Interviewer: The target is phosphoheptose isomerase from Pseudomonadota.

Target sequence: MNEQHTTHLAENHFQSSAAVFASASKLLPPAIAAATQLCCDALLNGKKILTCGNGGSSGDAMHLSSELVNRYKMERPGLPAIALTTDNFILTSIANDYDYERVFARQVQALGQEGDILFAISTSGQSANIVRAVQTAIERDMTVIALSGRDGGQFPDQLRAGVDVEVRAPSDVTARIQEVHLVCIHAICDAIDETLFGGGG

Starting minibinder sequence: MSEDERLLRLFDRLFTRRQLRFLMRQAEQWERQSPRDGRERRLARKMKAILRRARAARRSGDRADRIQVMRDWRALLREMRR

In silico complex, binder last:
């Protein structure tokens, strides 16, 4: 009973994920290409990519920065990226002295420069610390790339048409959204390498 | 379109002045930061050598030079993807 039930439960997870990926594969590639172009333009101008996210999306932010600083696949020079999710001294001091809403925004204020990218990852688009980080990035004349889901939350109102990019996973389920986000991260890193080193062909 | 024509178009797209400056800077930093004689240092040196030829071929416009640069660049990319 319990083993057969948990096998069926696991099967349902994969089946649900496959359905979301089928939809994502049709919907997301243009946004992924646009995000890639923004990253490449910033990198060609000597700028860097800051990443942030909560919970599982904190892991995605670190995954993205590691693929740039080290490599996704191509053996190449490291590319400049910093995940804002890693330094517990910074995170705990900001949370203690101010609030958790500011844990990314304060770092964006200190580290972000005009032309840098903020890569903001939020399945809901409603997380206060992500929303505030995006606002701070915009005030710093940075460009924002947002990985989202559901209805995009506050991102549609925050992001600047023709300037920023939202990549919205087509699901209302956090787990499915985060699976799609990891594929987006891999695809963007692969495309950055191909664009900067392969000539886009 | 012939393979040569495809390579020439790719050369023009990849080896703009802006892109060459970026790539050369990256290759120089990569060589300097690579540890002792190893794969990364060899790749960085190959990259620098090809980029110098790309810069010269861009200035001259010579078809044969641009084609050969692209062949060597694509061979380097295959090594970088391993």
């Amino acid at each position: 009973m319990n083993e057969q039930h948990t096998t069926h439960l696991a099967e349902n997870h994969f089946q649900s994920s496959a359905a979301v990926f089928a939809s994502a594969s049709k919907l997301l590639p243009p946004a992924i290409a646009a995000a890639t172009q923004l990253c490449c333009d910033a990198l060609l101008n000597g700028k860097k990519i800051l990443t942030c996210g909560n919970g599982g999306s904190s892991g995605d932010a670190m995954h993205l920065s590691s693929e740039l600083v080290n490599r996704y696949k191509m053996e190449r020079p490291g590319l400049p990226a910093i995940a804002l999710t890693t330094d517990n001294f910074i995170l705990t001091s900001i949370a203690n002295d101010y609030d958790y809403e500011r844990v990314f925004a304060r770092q964006v204020q200190a580290l972000g420069q005009e032309g840098d990218i903020l890569f903001a990852i939020s399945t809901s688009g409603q997380s206060a610390n992500i929303v505030r980080a995006v606002q701070t990035a915009i005030e710093r004349d940075m460009t924002v790339i947002a990985l989202s889901g559901r209805d995009g939350g506050q991102f549609p109102d925050q992001l600047r048409a023709g300037v920023d990019v939202e990549v919205r996973a087509p699901s209302d389920v956090t787990a499915r959204i985060q699976e799609v986000h990891l594929v987006c991260i891999h695809a963007i890193c692969d495309a950055i390498d191909e664009t900067l080193f392969g000539g886009g062909g | 379109m012939s393979e040569d024509e495809r390579l020439l178009r790719l050369f023009d797209r990849l080896f703009t002045r802006r892109q060459l400056r970026f790539l050369m800077r990256q290759a120089e930093q990569w060589e300097r930061q690579s540890p002792r004689d190893g794969r990364e240092r060899r790749l960085a040196r190959k990259m620098k050598a090809i980029l110098r030829r790309a810069r010269a071929a861009r200035r001259s416009g010579d078809r044969a030079d641009r084609i050969q640069v692209m062949r060597d660049w694509r061979a380097l990319l295959r090594e970088m993807r391993r």

Designer: Every structure and outcome here is computed, and none has been confirmed by experiment.

Interviewer: Is the binder with Leu14Phe/Gln26Lys/Arg74Tyr predicted to be stronger or weaker than the starting design?

Designer: Much weaker. In the starting binder, Leu14 rests against the target's Gly198 and Gly199, Gln26 lies against its Pro77, and Arg74 has no steady partner. The new design cannot be placed reliably on the target, so no single change can be blamed.

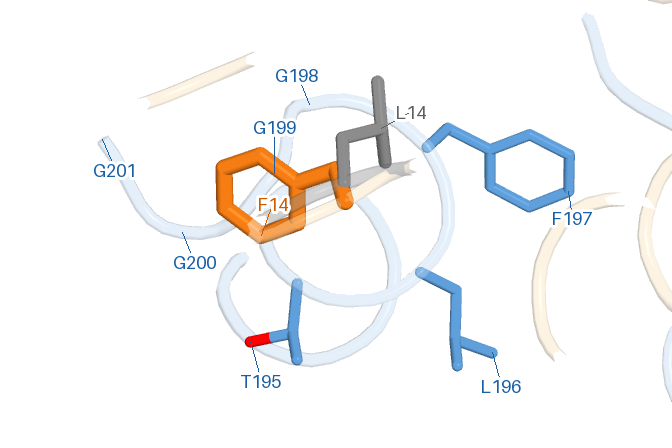
Leu14Phe is laid onto the earlier pose near target residues Thr195 to Gly201, with the old side chain gray, the new one orange and the target blue. These views use one predicted model apiece and draw its polar contacts as dashes; the text follows the consensus of the predictions, so the two can differ.

Interviewer: What is the expected effect of Phe22Met/Trp73Met/Arg81Asp?

Designer: A large drop in predicted binding, with no dependable pose. The binder's Phe22 normally covers the target's helical Leu43, Leu44 and Leu196. Trp73 contacts target Phe197 and hydrogen-bonds to its backbone, while Arg81 forms a salt bridge with target Glu194. Losing the aromatic rings or putting acid beside acid could each be costly.

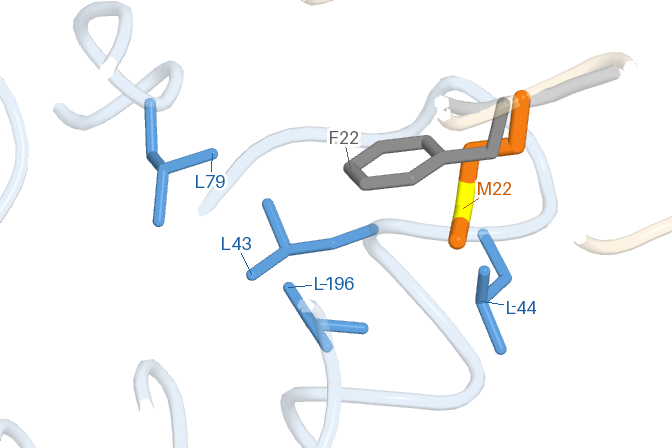
Phe22Met is overlaid on the earlier pose beside target Leu43, Leu44, Leu79 and Leu196.

Interviewer: Which word fits the prediction for Arg18Leu/Gln19Val/Trp30Phe, stronger or weaker?

Designer: Weaker, by a wide margin. On the binder's second helix, Arg18 and Gln19 hydrogen-bond to the backbone of target Asp41 and Leu196, respectively, and Trp30 lies along the target loop from Glu75 to Pro77. The replacements cannot donate side-chain hydrogen bonds and the ring shrinks, which may explain why the pose becomes uncertain.

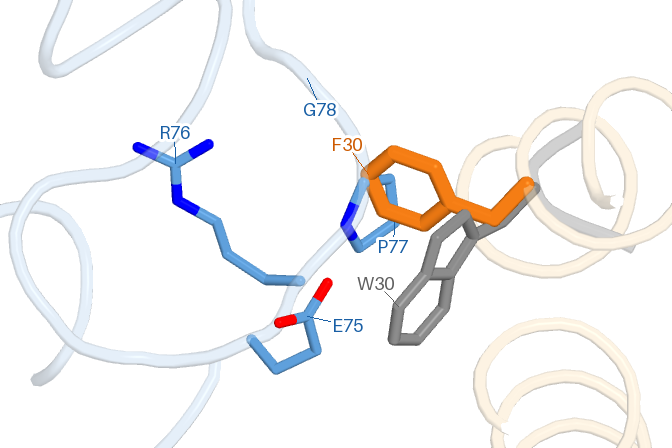
Trp30Phe is superimposed on the earlier pose beside target Glu75, Arg76, Pro77 and Gly78.

Interviewer: Does Trp30Tyr alone make the binder less effective in the model?

Designer: Yes, less effective, and without a trustworthy pose. Tyrosine is still aromatic, but I infer that the target's Glu75, Arg76 and Pro77 favor tryptophan's broader surface. The starting design remains the best design so far.

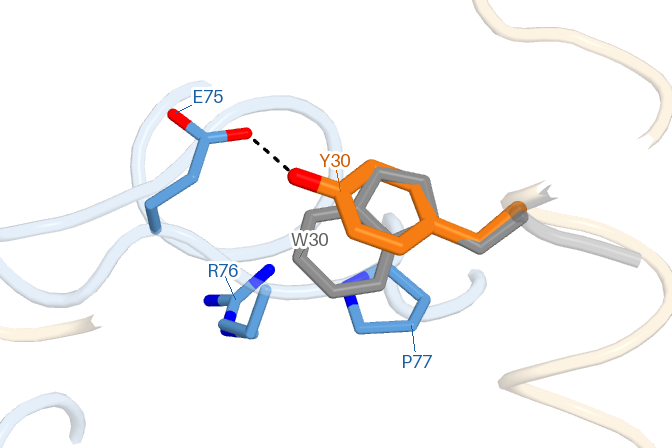
Trp30Tyr is shown beside target Glu75, Arg76 and Pro77.

Interviewer: Should Phe22Tyr/Leu43Pro/Leu77Val give a stronger or weaker binder?

Designer: A far weaker one is predicted, with no settled pose. Tyrosine brings a hydroxyl toward the target's leucine patch. Proline may disrupt the binder's third helix, where its own Leu43 meets target Glu75, and valine has less reach than Leu77, which touches target Phe197. Any of these could contribute.

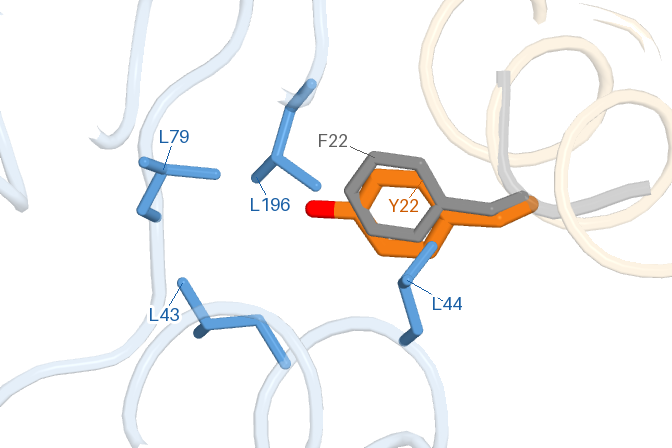
Phe22Tyr is shown with target Leu43, Leu44, Leu79 and Leu196.

Interviewer: What should we expect from Arg6Ala/Leu14Phe/Gln19Lys?

Designer: Enhanced predicted binding, making this the best design so far. On the binder's first helix, Phe14 keeps leucine's contacts with target Gly198 and Gly199 and also reaches Leu196 and Phe197. Lys19 lies against target Leu44 and Leu196 and hydrogen-bonds to the Thr195 backbone, replacing glutamine's bond to Leu196. A lysine can bury its carbon chain while its tip serves an exposed carbonyl. Position 6 has no steady contact either way. The wider coverage plausibly helps, but the credit is shared, and all three changes carry forward.

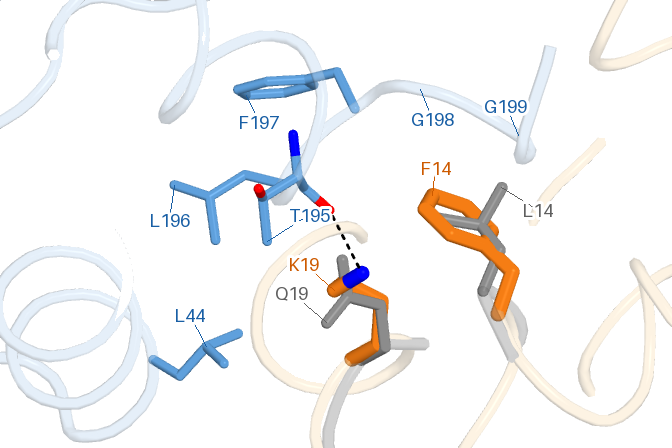
Leu14Phe and Gln19Lys are shown with target Leu44 and Thr195 to Gly199.

Interviewer: Stronger or weaker for Arg81Leu, as modelled?

Designer: Much weaker than the best design so far. Arg81, near the end of the binder's fourth helix, pairs with target Glu194. Leucine cannot form that salt bridge, and no reliable pose emerges, suggesting that the charge pair is an anchor.

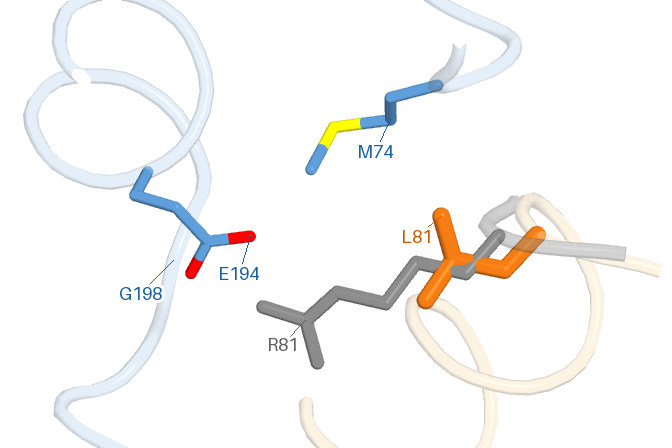
Arg81Leu is laid onto the earlier pose near target Met74, Glu194 and Gly198.

Interviewer: Is Met47Ala/Arg74His/Leu77Phe predicted to make the binder less effective?

Designer: No, about equally effective. Ala47 gives up methionine's contact with target Phe197. His74 hydrogen-bonds to the target's Gly199 backbone, whereas arginine only grazes Gly201, and Phe77 extends leucine's contacts to target Met74 and Glu194. Elsewhere, binder Arg81 gains a salt bridge with target Asp190, while binder Arg18 loses one with Asp41. Gains and losses may cancel, and these changes are not kept.

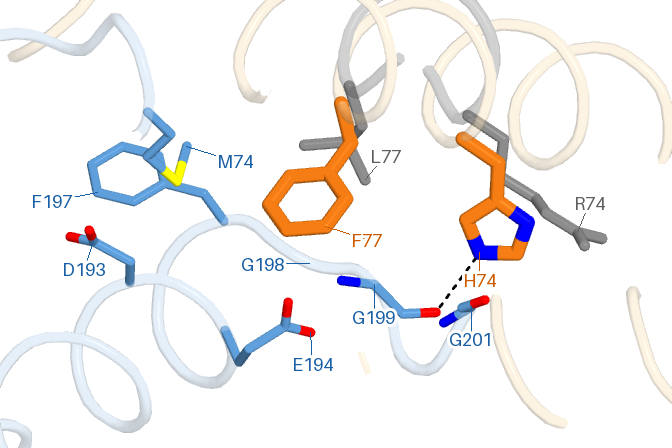
Leu77Phe and Arg74His are shown with target Met74, Glu194, Phe197 and Gly199.

Interviewer: Does Leu10Met/Phe14Met/Phe22Leu come out stronger or weaker?

Designer: Far weaker in the prediction, and its placement is uncertain. Binder Leu10 normally touches target Gly200, Phe14 spans target Leu196 to Gly199, and Phe22 covers the leucine patch. All the replacements are hydrophobic, so shape probably matters as well as greasiness, though I cannot say which position is responsible.

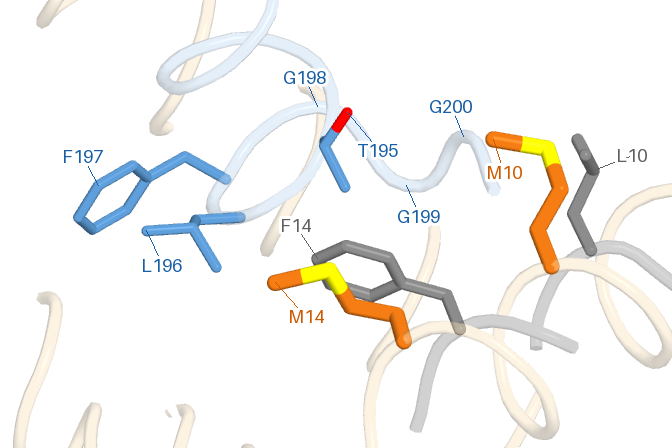
Phe14Met and Leu10Met are shown along target Thr195 to Gly200.

Interviewer: What effect is expected from Arg74Tyr by itself?

Designer: It is expected to enhance binding, and it joins the best design so far. Where binder Arg74 merely brushes target Gly201, tyrosine lies against Gly199 and hydrogen-bonds to the backbone of Gly199 and Gly201. Glycines leave their backbone exposed, which likely suits a flat ring with a polar tip. This change is also in the first design, so a poor combination can hide a useful member.

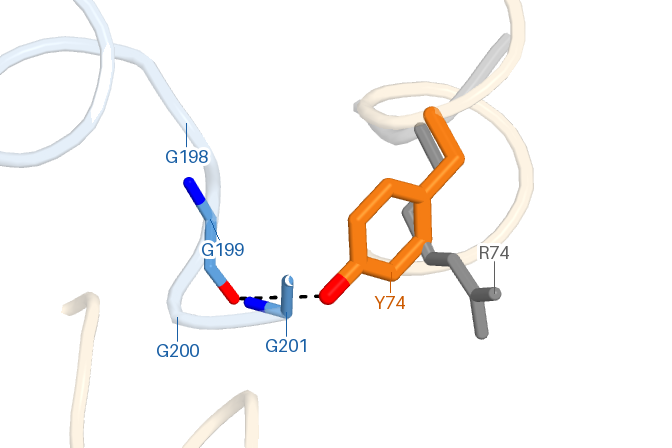
Arg74Tyr is shown beside target Gly198 to Gly201.

Interviewer: Which way does the prediction go for Phe14Leu/Met70Leu/Met80Leu, stronger or weaker?

Designer: Much weaker, with no convincing pose. Position 14 loses its ring. Binder Met70 normally touches target Gly199, while Met80 fits along target Met74, Glu75 and Arg76, forming a backbone-to-backbone hydrogen bond with Glu75. Shorter, branched leucine may fit these places poorly, but the effects cannot be separated.

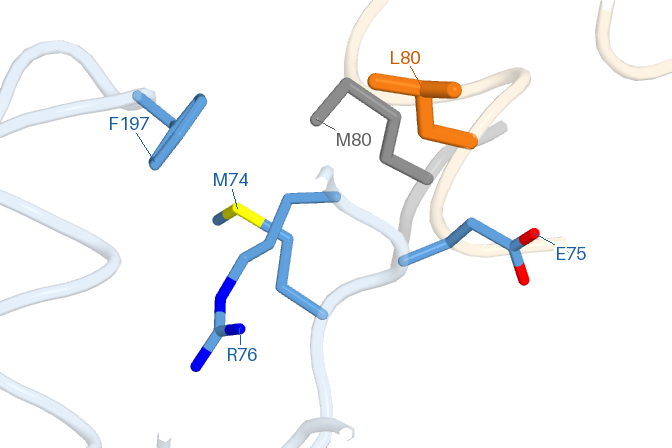
Met80Leu is shown with target Met74, Glu75, Arg76 and Phe197.

Interviewer: Does Arg81Met leave the binder less effective?

Designer: Yes, far less effective by prediction, and again the pose is unreliable. Methionine is long and flexible like arginine but cannot form the salt bridge with target Glu194. Together with the leucine result, this suggests that a hydrophobic chain cannot stand in for the charge.

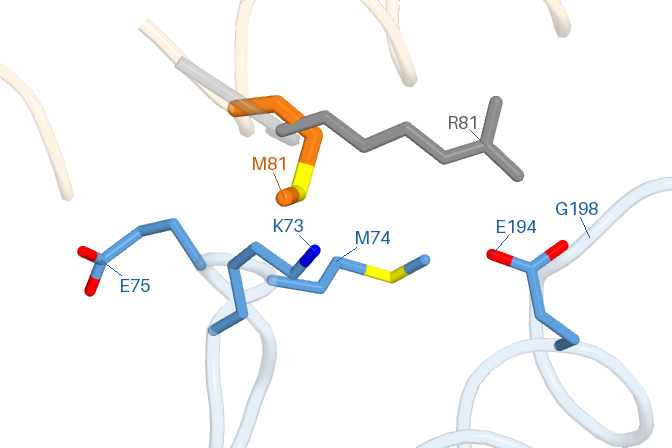
Arg81Met is overlaid on the earlier pose near target Lys73, Met74 and Glu194.

Interviewer: Is Gln26Lys/Glu40Ser/Leu77Arg stronger or weaker than the best design so far?

Designer: Stronger as computed, and all three changes carry forward. Binder Lys26 keeps glutamine's contact with target Pro77 and adds a hydrogen bond to the Gly78 backbone. Ser40 removes a negative charge close to target Glu75 and hardly touches it. Arg77 trades leucine's contact with target Phe197 for a salt bridge with Glu194, and binder Arg81 now also pairs with target Asp190. Better charge matching is a reasonable explanation, although no change is isolated.

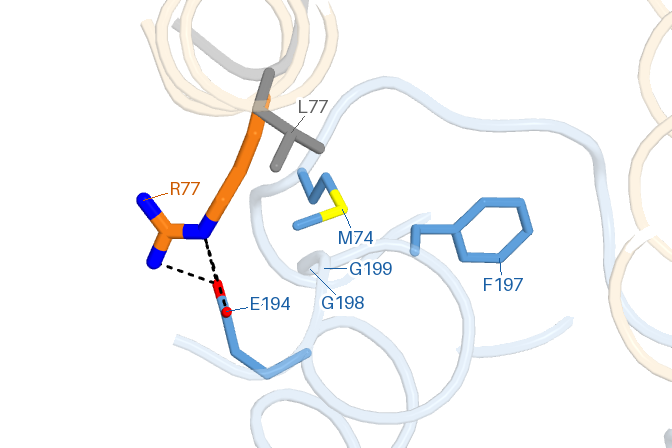
Leu77Arg is shown with target Met74, Glu194 and Phe197 to Gly199.

Interviewer: What is Arg39Tyr expected to do?

Designer: Diminish binding, according to the model. On the binder's third helix, Arg39 both lies against target Glu75 and forms a salt bridge with it. Tyrosine keeps the contact but loses the charge pairing, the likely cost. Binder Arg81 also ends up near the target's like-charged Lys73. Arg39 stays.

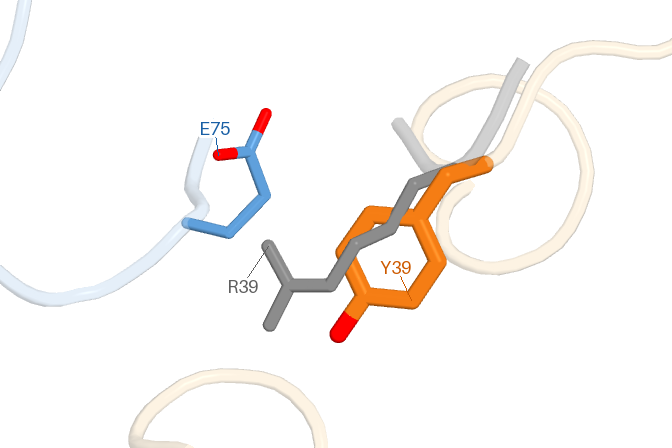
Arg39Tyr is shown beside target Glu75.

Interviewer: Pick a word for Phe14Met/Arg39Lys/Tyr74Phe: stronger or weaker?

Designer: Weaker, and the predicted drop is large. Binder Met14 touches target Phe197 and Gly198 but loses Leu196 and Gly199. Lys39 has no steady contact, so retaining a positive charge does not preserve the Glu75 salt bridge here. Phe74 still rests on target Gly199 but loses the hydrogen bond. Binder Leu10, Lys19 and Met70 also shed contacts, so several losses may add up.

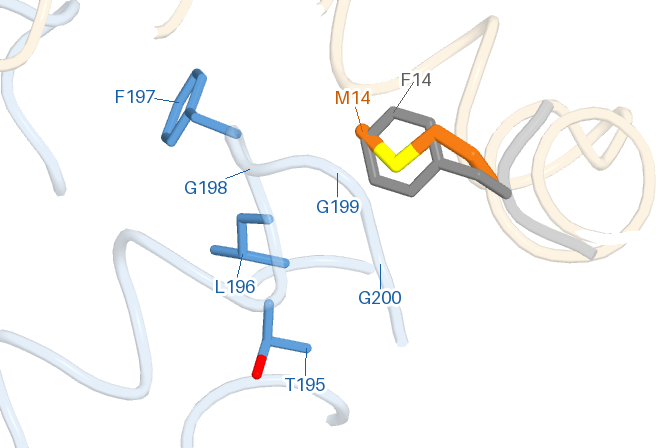
Phe14Met is shown along target Thr195 to Gly200.

Interviewer: Is the binder expected to be less effective with Leu10Phe/Arg18Tyr/Arg81Lys?

Designer: Yes, much less effective. Binder Tyr18 keeps arginine's contacts with target Leu44 and Asn45 and adds hydrogen bonds to their backbone. However, Phe10 loses target Gly200 and only skims Gly199, while Lys81 keeps the salt bridge with target Glu194 but not Asp190. Binder Lys19 and Lys26 lose their hydrogen bonds to the target backbone too. The local gain apparently fails to cover the losses.

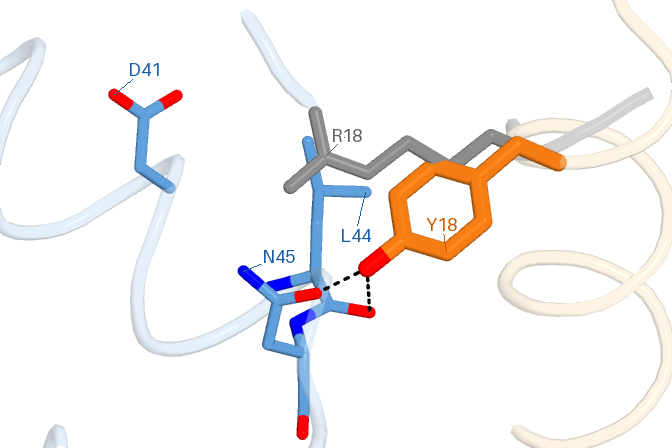
Arg18Tyr is shown with target Asp41, Leu44 and Asn45.

Interviewer: Does Phe22Gln/Leu23Met/Met80Ile model as stronger or weaker?

Designer: Far weaker, with no dependable pose. Glutamine puts a polar group at the target's leucine patch, Met23 alters a contact with target Phe197, and branched Ile80 replaces a flexible chain that fits along target Met74 to Arg76 and Phe197. Each is a plausible cause.

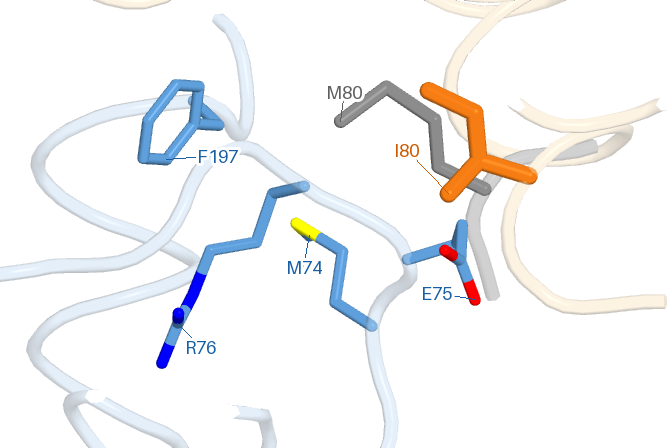
Met80Ile is laid onto the earlier pose beside target Met74, Glu75, Arg76 and Phe197.

Interviewer: Which design is best overall?

Designer: The one carrying Arg6Ala/Leu14Phe/Gln19Lys/Gln26Lys/Glu40Ser/Arg74Tyr/Leu77Arg. It is predicted to bind far better than the start, with a confidently modelled interface. It contains every change from the poorly performing first design, which suggests their value depends on the surrounding residues.

Final sequence: MSEDEALLRLFDRFFTRRKLRFLMRKAEQWERQSPRDGRSRRLARKMKAILRRARAARRSGDRADRIQVMRDWYALRREMRR

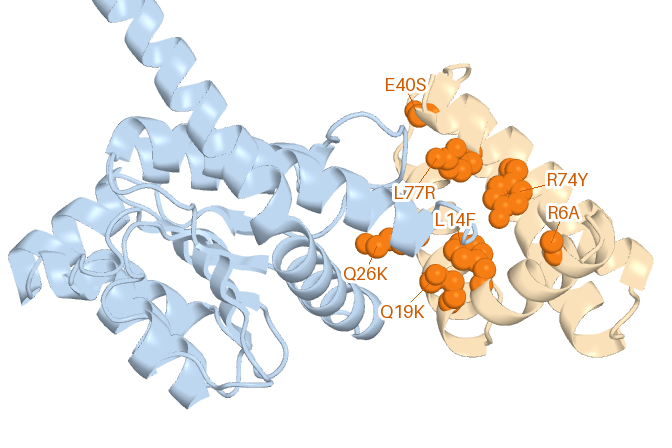
The final complex is shown with the target pale blue, the binder pale orange and the side chains that differ from the start as orange spheres.

Interviewer: What does this target want from a binder?

Designer: The predictions favor a hydrophobic center. Binder Phe22 covers target Leu43, Leu44 and Leu196, while Phe14, Leu23, Met47, Trp73 and Met80 surround target Phe197. Binder Trp30 and Met80 cover the target loop around Glu75.

Around that center, they favor arginines at binder position 39 for target Glu75, at 77 for Glu194, and at 81 for Asp190 and Glu194. Exposed target backbone suits hydrogen-bond donors: binder Tyr74 at the glycine tail, Lys19 at Thr195 and Lys26 at Gly78.

They disfavor uncharged replacements at binder positions 39 and 81 and a smaller ring at 30. With less certainty, since those changes come in groups, they also disfavor replacing Phe14, Phe22 or Met80, putting proline in a contact helix, and placing acidic side chains near the target's glutamates.